Designing a minibinder against a PemK/MazF family toxin

The target is a PemK/MazF family toxin from a type II toxin-antitoxin system of Actinomycetes. Its binding site spans strands, helices and loops, and mixes aromatic and aliphatic side chains with charged ones. The binder is a 67-residue protein with two helices.

Target sequence: MPRYGEIWTVGHPADPEILPRVPHLVISGDLYNDAGLGAIVVEIDPNQLRAPELHQPIPGLGTAMLDRLAWYPQNWLREHVGELPDERHDEITRLVRNLIGNA

Starting binder: SEEAERITRRFIKRMRPIYREFQEVEEEVEKNGATEETRKRIEELLQEGAEAVTEYIRQLQKAEQQQ

This is the structural model for those sequences.
């Protein structure tokens, strides 16, 4: 069961020829994750793109692209490879919530 | 919050049929291998999911602004 702030590689479970398995940061919360369907994630770009506020560095893995939202079924989360430090949770949540824009 | 939970439960209901179709396509791939048709269907489902996520986050943001 994925949790907010966990970092997983994502890949198709039944098509093993899909490579590379790119890291993604889980940004969905417990209520949704516990439903056992999927997770809302953002892509981590391993090439460390220099970024505005919505591109957040993840040391050792790359840059979380908070504007690249995706949804995957939970069984596509293949390997747990890291976690977002607790002190960053509030800021990342705020940035994702502001992503859709203000009125 | 109560409104955020309500919005999230509605999102769960919307995603459940999408998840079921992913399971069906995955079973087809495991049985018969990936095809152009199954890869196209997977792409369509991912797009449907992404659109649902965008609307879900918009609803959460709107609910926060209306408190």
């Amino acid at each position: 069961m994925p949790r907010y702030g966990e970092i997983w590689t994502v890949g198709h479970p039944a098509d093993p020829e899909i490579l590379p398995r790119v890291p993604h940061l889980v940004i969905s919360g417990d209520l949704y994750n516990d439903a056992g369907l999927g997770a809302i994630v953002v892509e981590i770009d391993p090439n460390q793109l220099r970024a505005p506020e919505l591109h957040q560095p993840i040391p050792g893995l790359g840059t979380a692209m908070l504007d690249r939202l995706a949804w995957y079924p939970q069984n596509w989360l293949r390997e747990h490879v890291g976690e977002l430090p607790d002190e960053r949770h509030d800021e990342i949540t705020r940035l994702v919530r502001n992503l859709i824009g203000n009125a | 919050s109560e409104e955020a939970e309500r919005i999230t439960r509605r999102f769960i209901k919307r995603m459940r049929p999408i998840y079921r179709e992913f399971q069906e396509v995955e079973e087809e791939v495991e049985k018969n291998g990936a095809t152009e048709e199954t890869r196209k269907r997977i792409e369509e489902l991912l797009q449907e999911g992404a659109e649902a996520v965008t609307e879900y986050i918009r609803q959460l943001q709107k609910a926060e602004q209306q408190q």

All structures and binding outcomes here are computer predictions, not measurements. Each trial makes substitutions in the binder and is compared with the current lead, the best design so far.

1. What does F22H+R39N do to the starting design? The pair is predicted to be tolerated, leaving the lead unchanged. In the binder's first helix, His22 lies against the target's Trp71, Pro73 and Trp76, as phenylalanine does. In the second, Asn39 gives up arginine's salt bridge to target Asp15. That bridge may be dispensable, though a new hydrogen bond from binder Gln23 to target Asn75 could compensate.

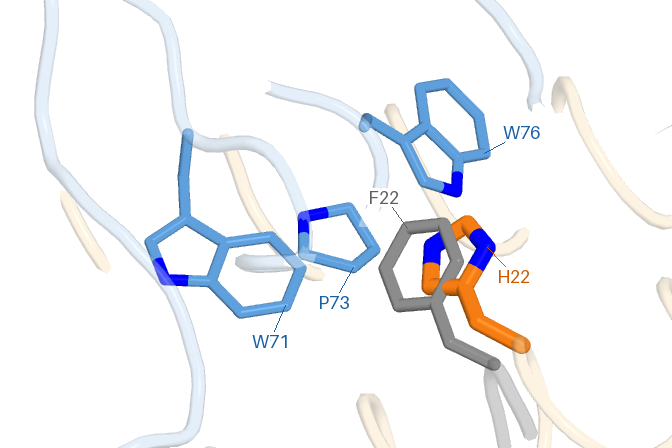
F22H beside target Trp71, Pro73 and Trp76, with the old side chain gray, the new one orange and target residues blue. In every panel, a dashed line is a polar contact in that particular model; some don't hold up in repeat predictions, and the text doesn't count them.

2. How does R9H+I12L fare? This variant is a far poorer predicted binder. Early in the first helix, His9 only grazes target Leu31, where arginine packs, and Leu12 keeps isoleucine's contact with target Tyr32 but loses Ala35. Binder Glu5 also leaves target Leu31, and binder Thr8 leaves Tyr32. This patch seems sensitive to side-chain shape, although either substitution could be responsible.

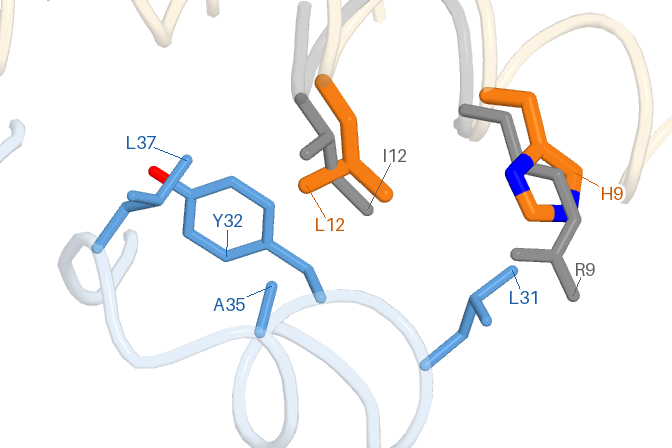
R9H and I12L with target Leu31, Tyr32, Ala35 and Leu37.

3. What follows from E26S+L60I? Predicted binding is about the same. Ser26 replaces glutamate's faint contacts with target Pro13 and Asn75 by a hydrogen bond to target His12, while Ile60, in the second helix, sits more loosely than leucine against target Arg97. These effects may cancel, or both may be minor.

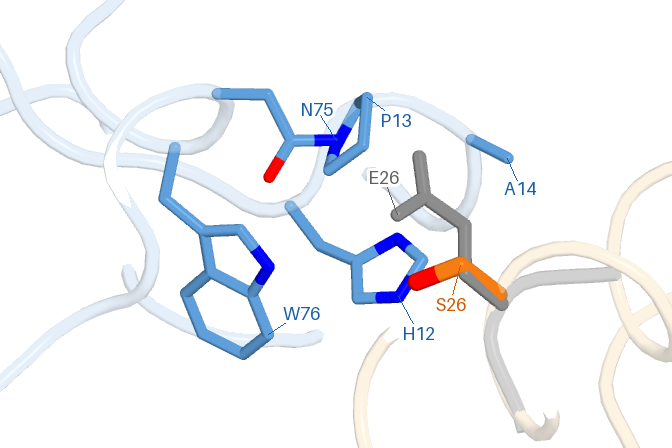
E26S with target His12, Pro13, Ala14, Asn75 and Trp76.

4. What is the effect of E2A+V53A? The result is a better predicted binder and becomes the current lead. Position 2 has no lasting target contact in either form. In the second helix, Ala53 keeps valine's contact with target Ile40 but no longer reaches Trp71, which binder Ile18 now meets. A smaller side chain may let the helices settle against these strand residues, though Ala2 could contribute by favoring helix formation.

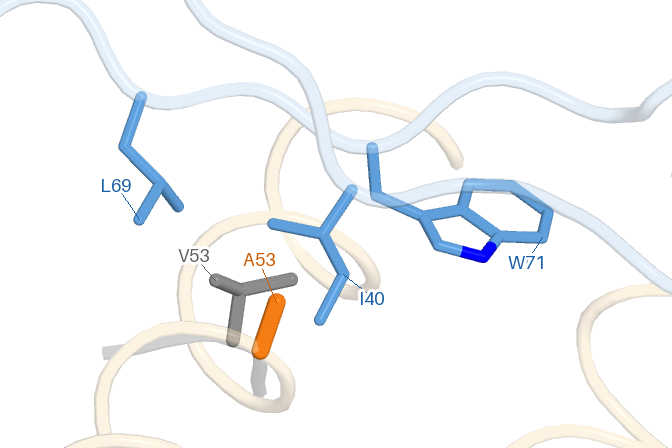
V53A with target Ile40, Leu69 and Trp71.

5. Does R39M+L46A alter predicted binding? It makes little difference. Met39 stays on target Ile18 without arginine's salt bridges to Asp15 and Glu17, and Ala46 gives up leucine's packing on target Tyr72 and Trp76. Meanwhile, binder Val29, Glu30 and Ala34 gain contacts along the target loop carrying Ala14 and Ile18, perhaps offsetting the losses.

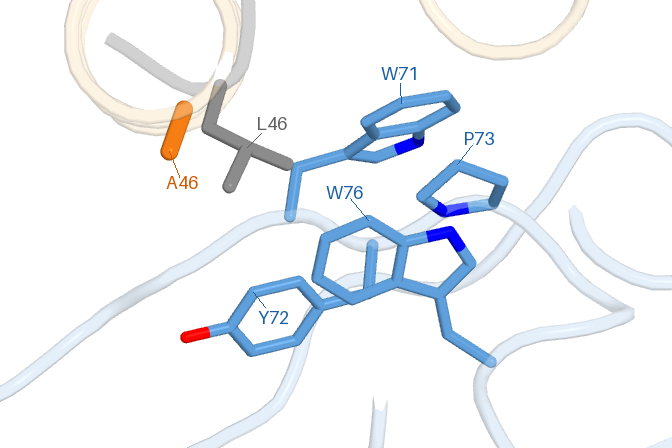
L46A with target Trp71, Tyr72, Pro73 and Trp76.

6. What happens with F22V+E24K? Both together are predicted to be tolerated. Val22 retains target Pro73 but lacks phenylalanine's reach to Trp71 and Trp76, suggesting that a ring is unnecessary here. The charge reversal at binder position 24 falls where neither side chain steadily touches the target.

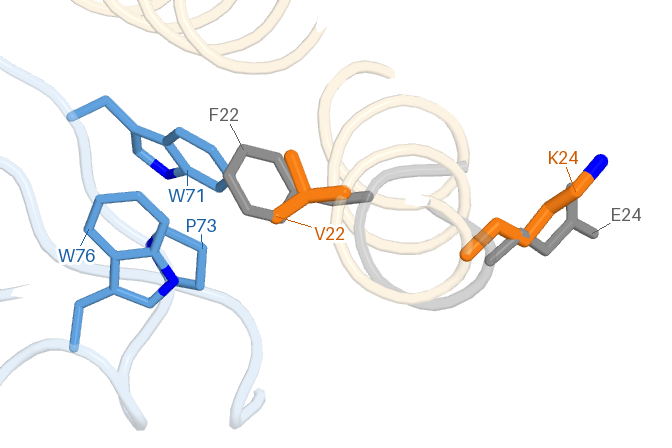
F22V and E24K with target Trp71, Pro73 and Trp76.

7. How does I12F+F22W compare with the lead? It is predicted to be severely damaging. Phe12 adds target Leu31 to isoleucine's contacts with Tyr32 and Ala35, while Trp22 keeps target Pro73 and Trp76 but loses Trp71. Binder Thr8 and Met15 come off target Tyr32, and binder Arg16 comes off Leu37. Extra bulk at either position may displace the first helix.

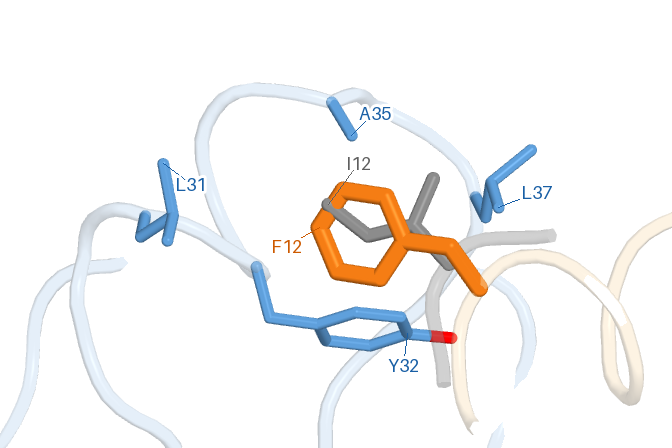
I12F with target Leu31, Tyr32, Ala35 and Leu37.

8. What comes of T54A+L60I? The prediction hardly moves. Ala54, like threonine, only brushes target Leu69 and Ile100. Ile60 again eases away from target Arg97, and binder Arg58 gains packing on Ile100. Neither substituted position appears to carry much of the interface.

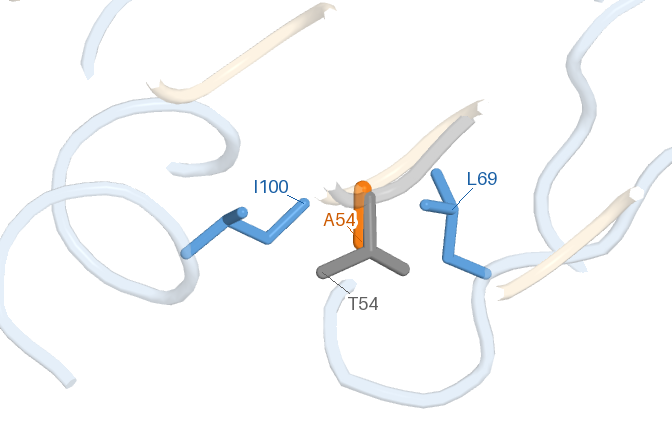
T54A with target Leu69 and Ile100.

9. How does the design respond to Y19F+A53E? It becomes a much poorer predicted binder. Phe19 preserves tyrosine's packing on target Leu37 and Pro73. Glu53 extends beyond target Ile40 to Leu69 and Ala70 and hydrogen-bonds to the Trp71 backbone, while binder Ile18 loses Trp71. Burying a charge among hydrophobic residues plausibly costs more than the new contacts repay, although the missing tyrosine hydroxyl cannot be excluded.

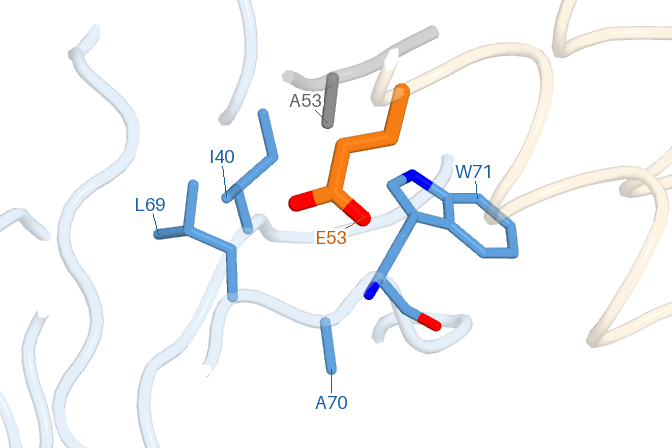
A53E with target Ile40, Leu69, Ala70 and Trp71.

10. Where does F22A+Q61D leave the design? The pair is predicted to be advantageous and joins E2A+V53A in the current lead. Ala22 only skims target Pro73 and Trp76, but binder Gln23 now hydrogen-bonds to target Asn75, and binder Val29 meets target Ala14 and Ile18. Removing the ring may let these neighbors approach. Late in the second helix, Asp61 packs on target Arg97 as glutamine does, adding a complementary charge. Either change could account for the gain.

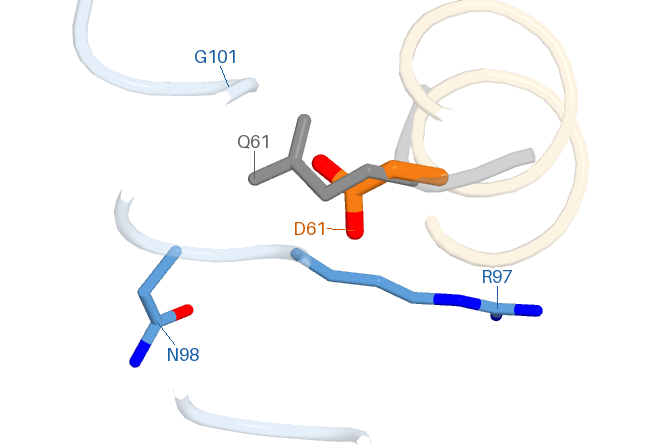
Q61D with target Arg97, Asn98 and Gly101.

11. What does A4R+Y19P bring? It gives a poorer predicted binder. Position 4 stays clear of the target. Pro19 keeps tyrosine's contacts with target Leu37 and Trp71 but loses Pro73, and the hydrogen bond from binder Gln23 to target Asn75 disappears. Proline lacks a backbone amide hydrogen and tends to bend helices, making it the likelier cause.

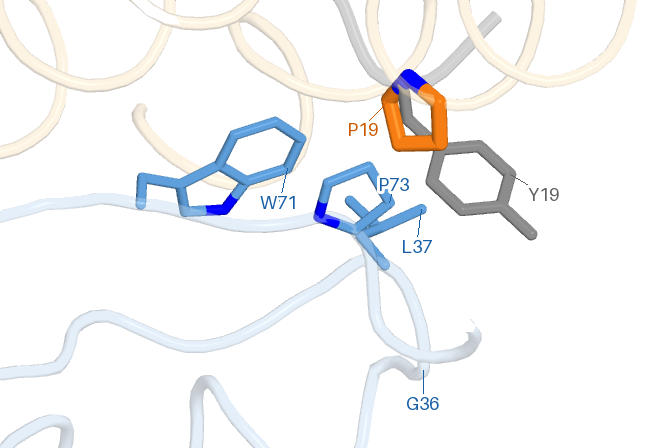
Y19P with target Gly36, Leu37, Trp71 and Pro73.

12. And Y19L+D61H? This combination is predicted to be tolerated. Leu19 covers the same target residues as tyrosine, Leu37, Trp71 and Pro73, so hydrophobic packing seems sufficient there. His61 stays against target Arg97 without a negative charge. Binder Gln23 again loses its hydrogen bond, this time without an evident penalty.

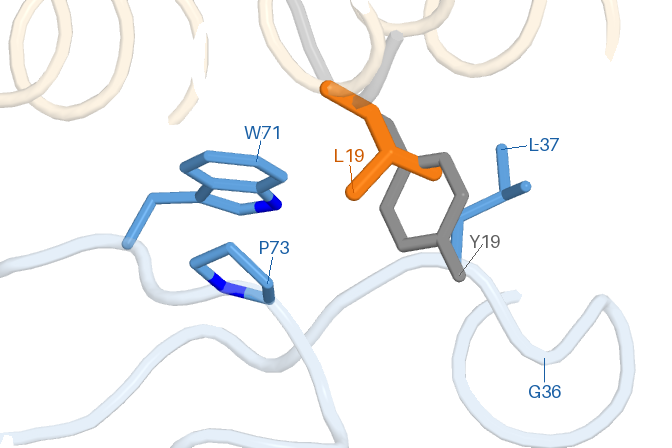
Y19L with target Gly36, Leu37, Trp71 and Pro73.

13. How does T8W+Y19L perform? It is predicted to be highly damaging. Leu19 again preserves tyrosine's contacts, and its tolerance in trial 12 points to Trp8. Threonine sits on target Leu31 and Tyr32, whereas tryptophan leaves Leu31 and spreads to Ala35 and Leu37. Binder Phe11 loses target Ile40 and binder Ile12 loses Tyr32, suggesting that the large ring shifts the helix.

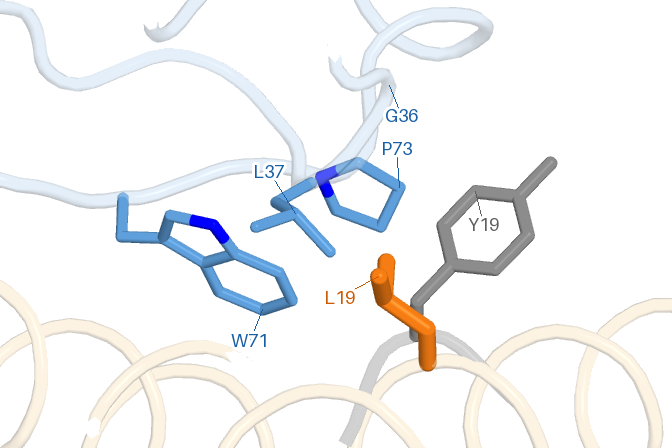
Y19L with target Gly36, Leu37, Trp71 and Pro73.

14. What difference does M15F+Q23R make? Very little is predicted. Phe15 adds target Tyr32 to methionine's contact with Trp71, but binder Phe11 loses Tyr32 and Ile40, so one ring may simply be taking over from another. Arg23 drops glutamine's hydrogen bond and hardly reaches target Asn75.

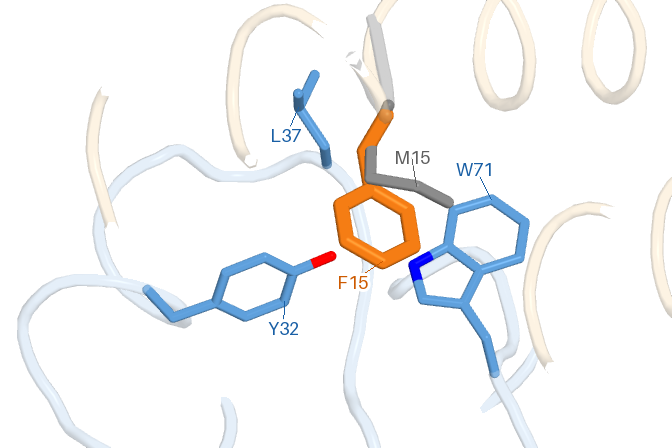
M15F with target Tyr32, Leu37 and Trp71.

15. What results from L45M+L46S? The variant is neither a better nor a poorer predicted binder. In the second helix, Met45 packs on target Trp71 and Trp76, where leucine only brushes Trp71. Ser46 loses target Trp76 and nearly all contact with Tyr72. The flexible methionine may make up for its smaller, polar neighbor.

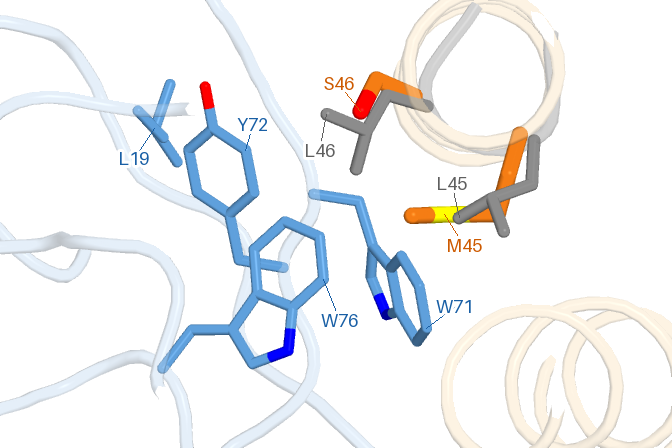
L45M and L46S with target Leu19, Trp71, Tyr72 and Trp76.

16. How does F11Y+G49K turn out? It is a far poorer predicted binder, with no reliable bound arrangement from which to read contacts. In the lead, Phe11 rests on target Tyr32 and Ile40, and Gly49 lies close to target Trp71. A buried hydroxyl or a long, charged side chain in glycine's place could disrupt the fit, but both explanations are uncertain.

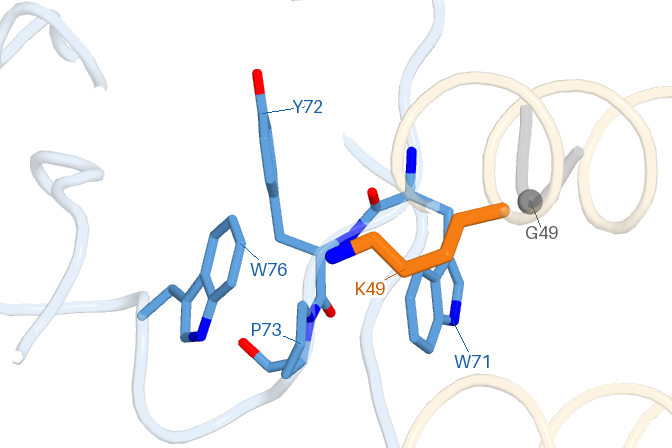
G49K laid onto the earlier design's pose, with target Trp71, Tyr72, Pro73 and Trp76.

17. What does Q23Y+L60I change? Predicted binding holds roughly level. Tyr23 makes no persistent target contact in place of glutamine's hydrogen bond to Asn75, and Ile60, like leucine, just grazes target Arg97. As in trials 12 and 14, that hydrogen bond appears optional.

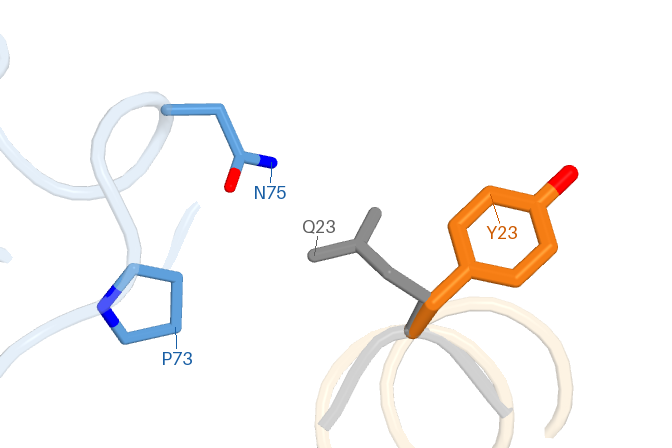
Q23Y with target Pro73 and Asn75.

The best design overall comes from trial 10 and carries E2A+F22A+V53A+Q61D. It is a far better predicted binder than the start, and its interface is modelled with confidence.

Final binder: SAEAERITRRFIKRMRPIYREAQEVEEEVEKNGATEETRKRIEELLQEGAEAATEYIRQLDKAEQQQ

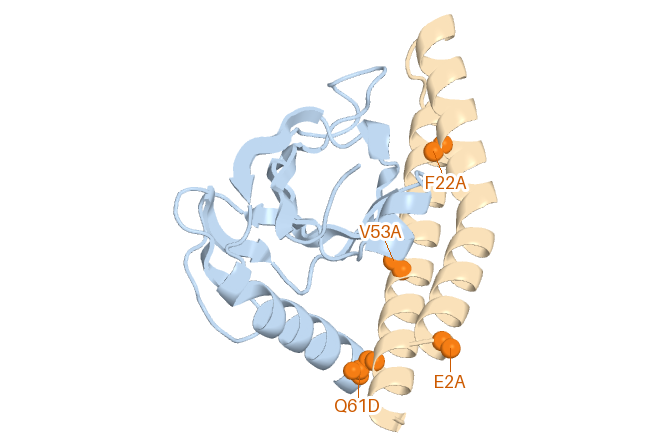
The whole final complex, with the target pale blue, the binder pale orange and side chains that differ from the start as orange spheres.

The predictions favor a closely fitted, mostly hydrophobic interface. Binder Thr8, Phe11 and Ile12 cover target Leu31, Tyr32, Ala35 and Ile40, and are best kept, since every variant altering one of them is a far poorer predicted binder, though always with a second substitution. Around target Leu37, Trp71 and Pro73, nonpolar packing suits the binder: methionine or phenylalanine at 15, and tyrosine or leucine at 19. Binder Tyr56 and Ile57, both untested, extend the packing over target Ile40, Val96 and Ile100.

Small side chains appear to suit binder positions 22 and 53, where alanine features in the improved designs. Near target Arg97, the final binder offers Asp61 and a salt bridge from Glu64, although the charge at 61 seems optional. The salt bridges of binder Arg39, the packing of Leu46 and the hydrogen bond of Gln23 also look replaceable.

The predictions argue against tryptophan at binder position 8 and, less certainly because the changes come in pairs, against proline at 19, added bulk at 12 or 22, and long, charged side chains at 49 or 53.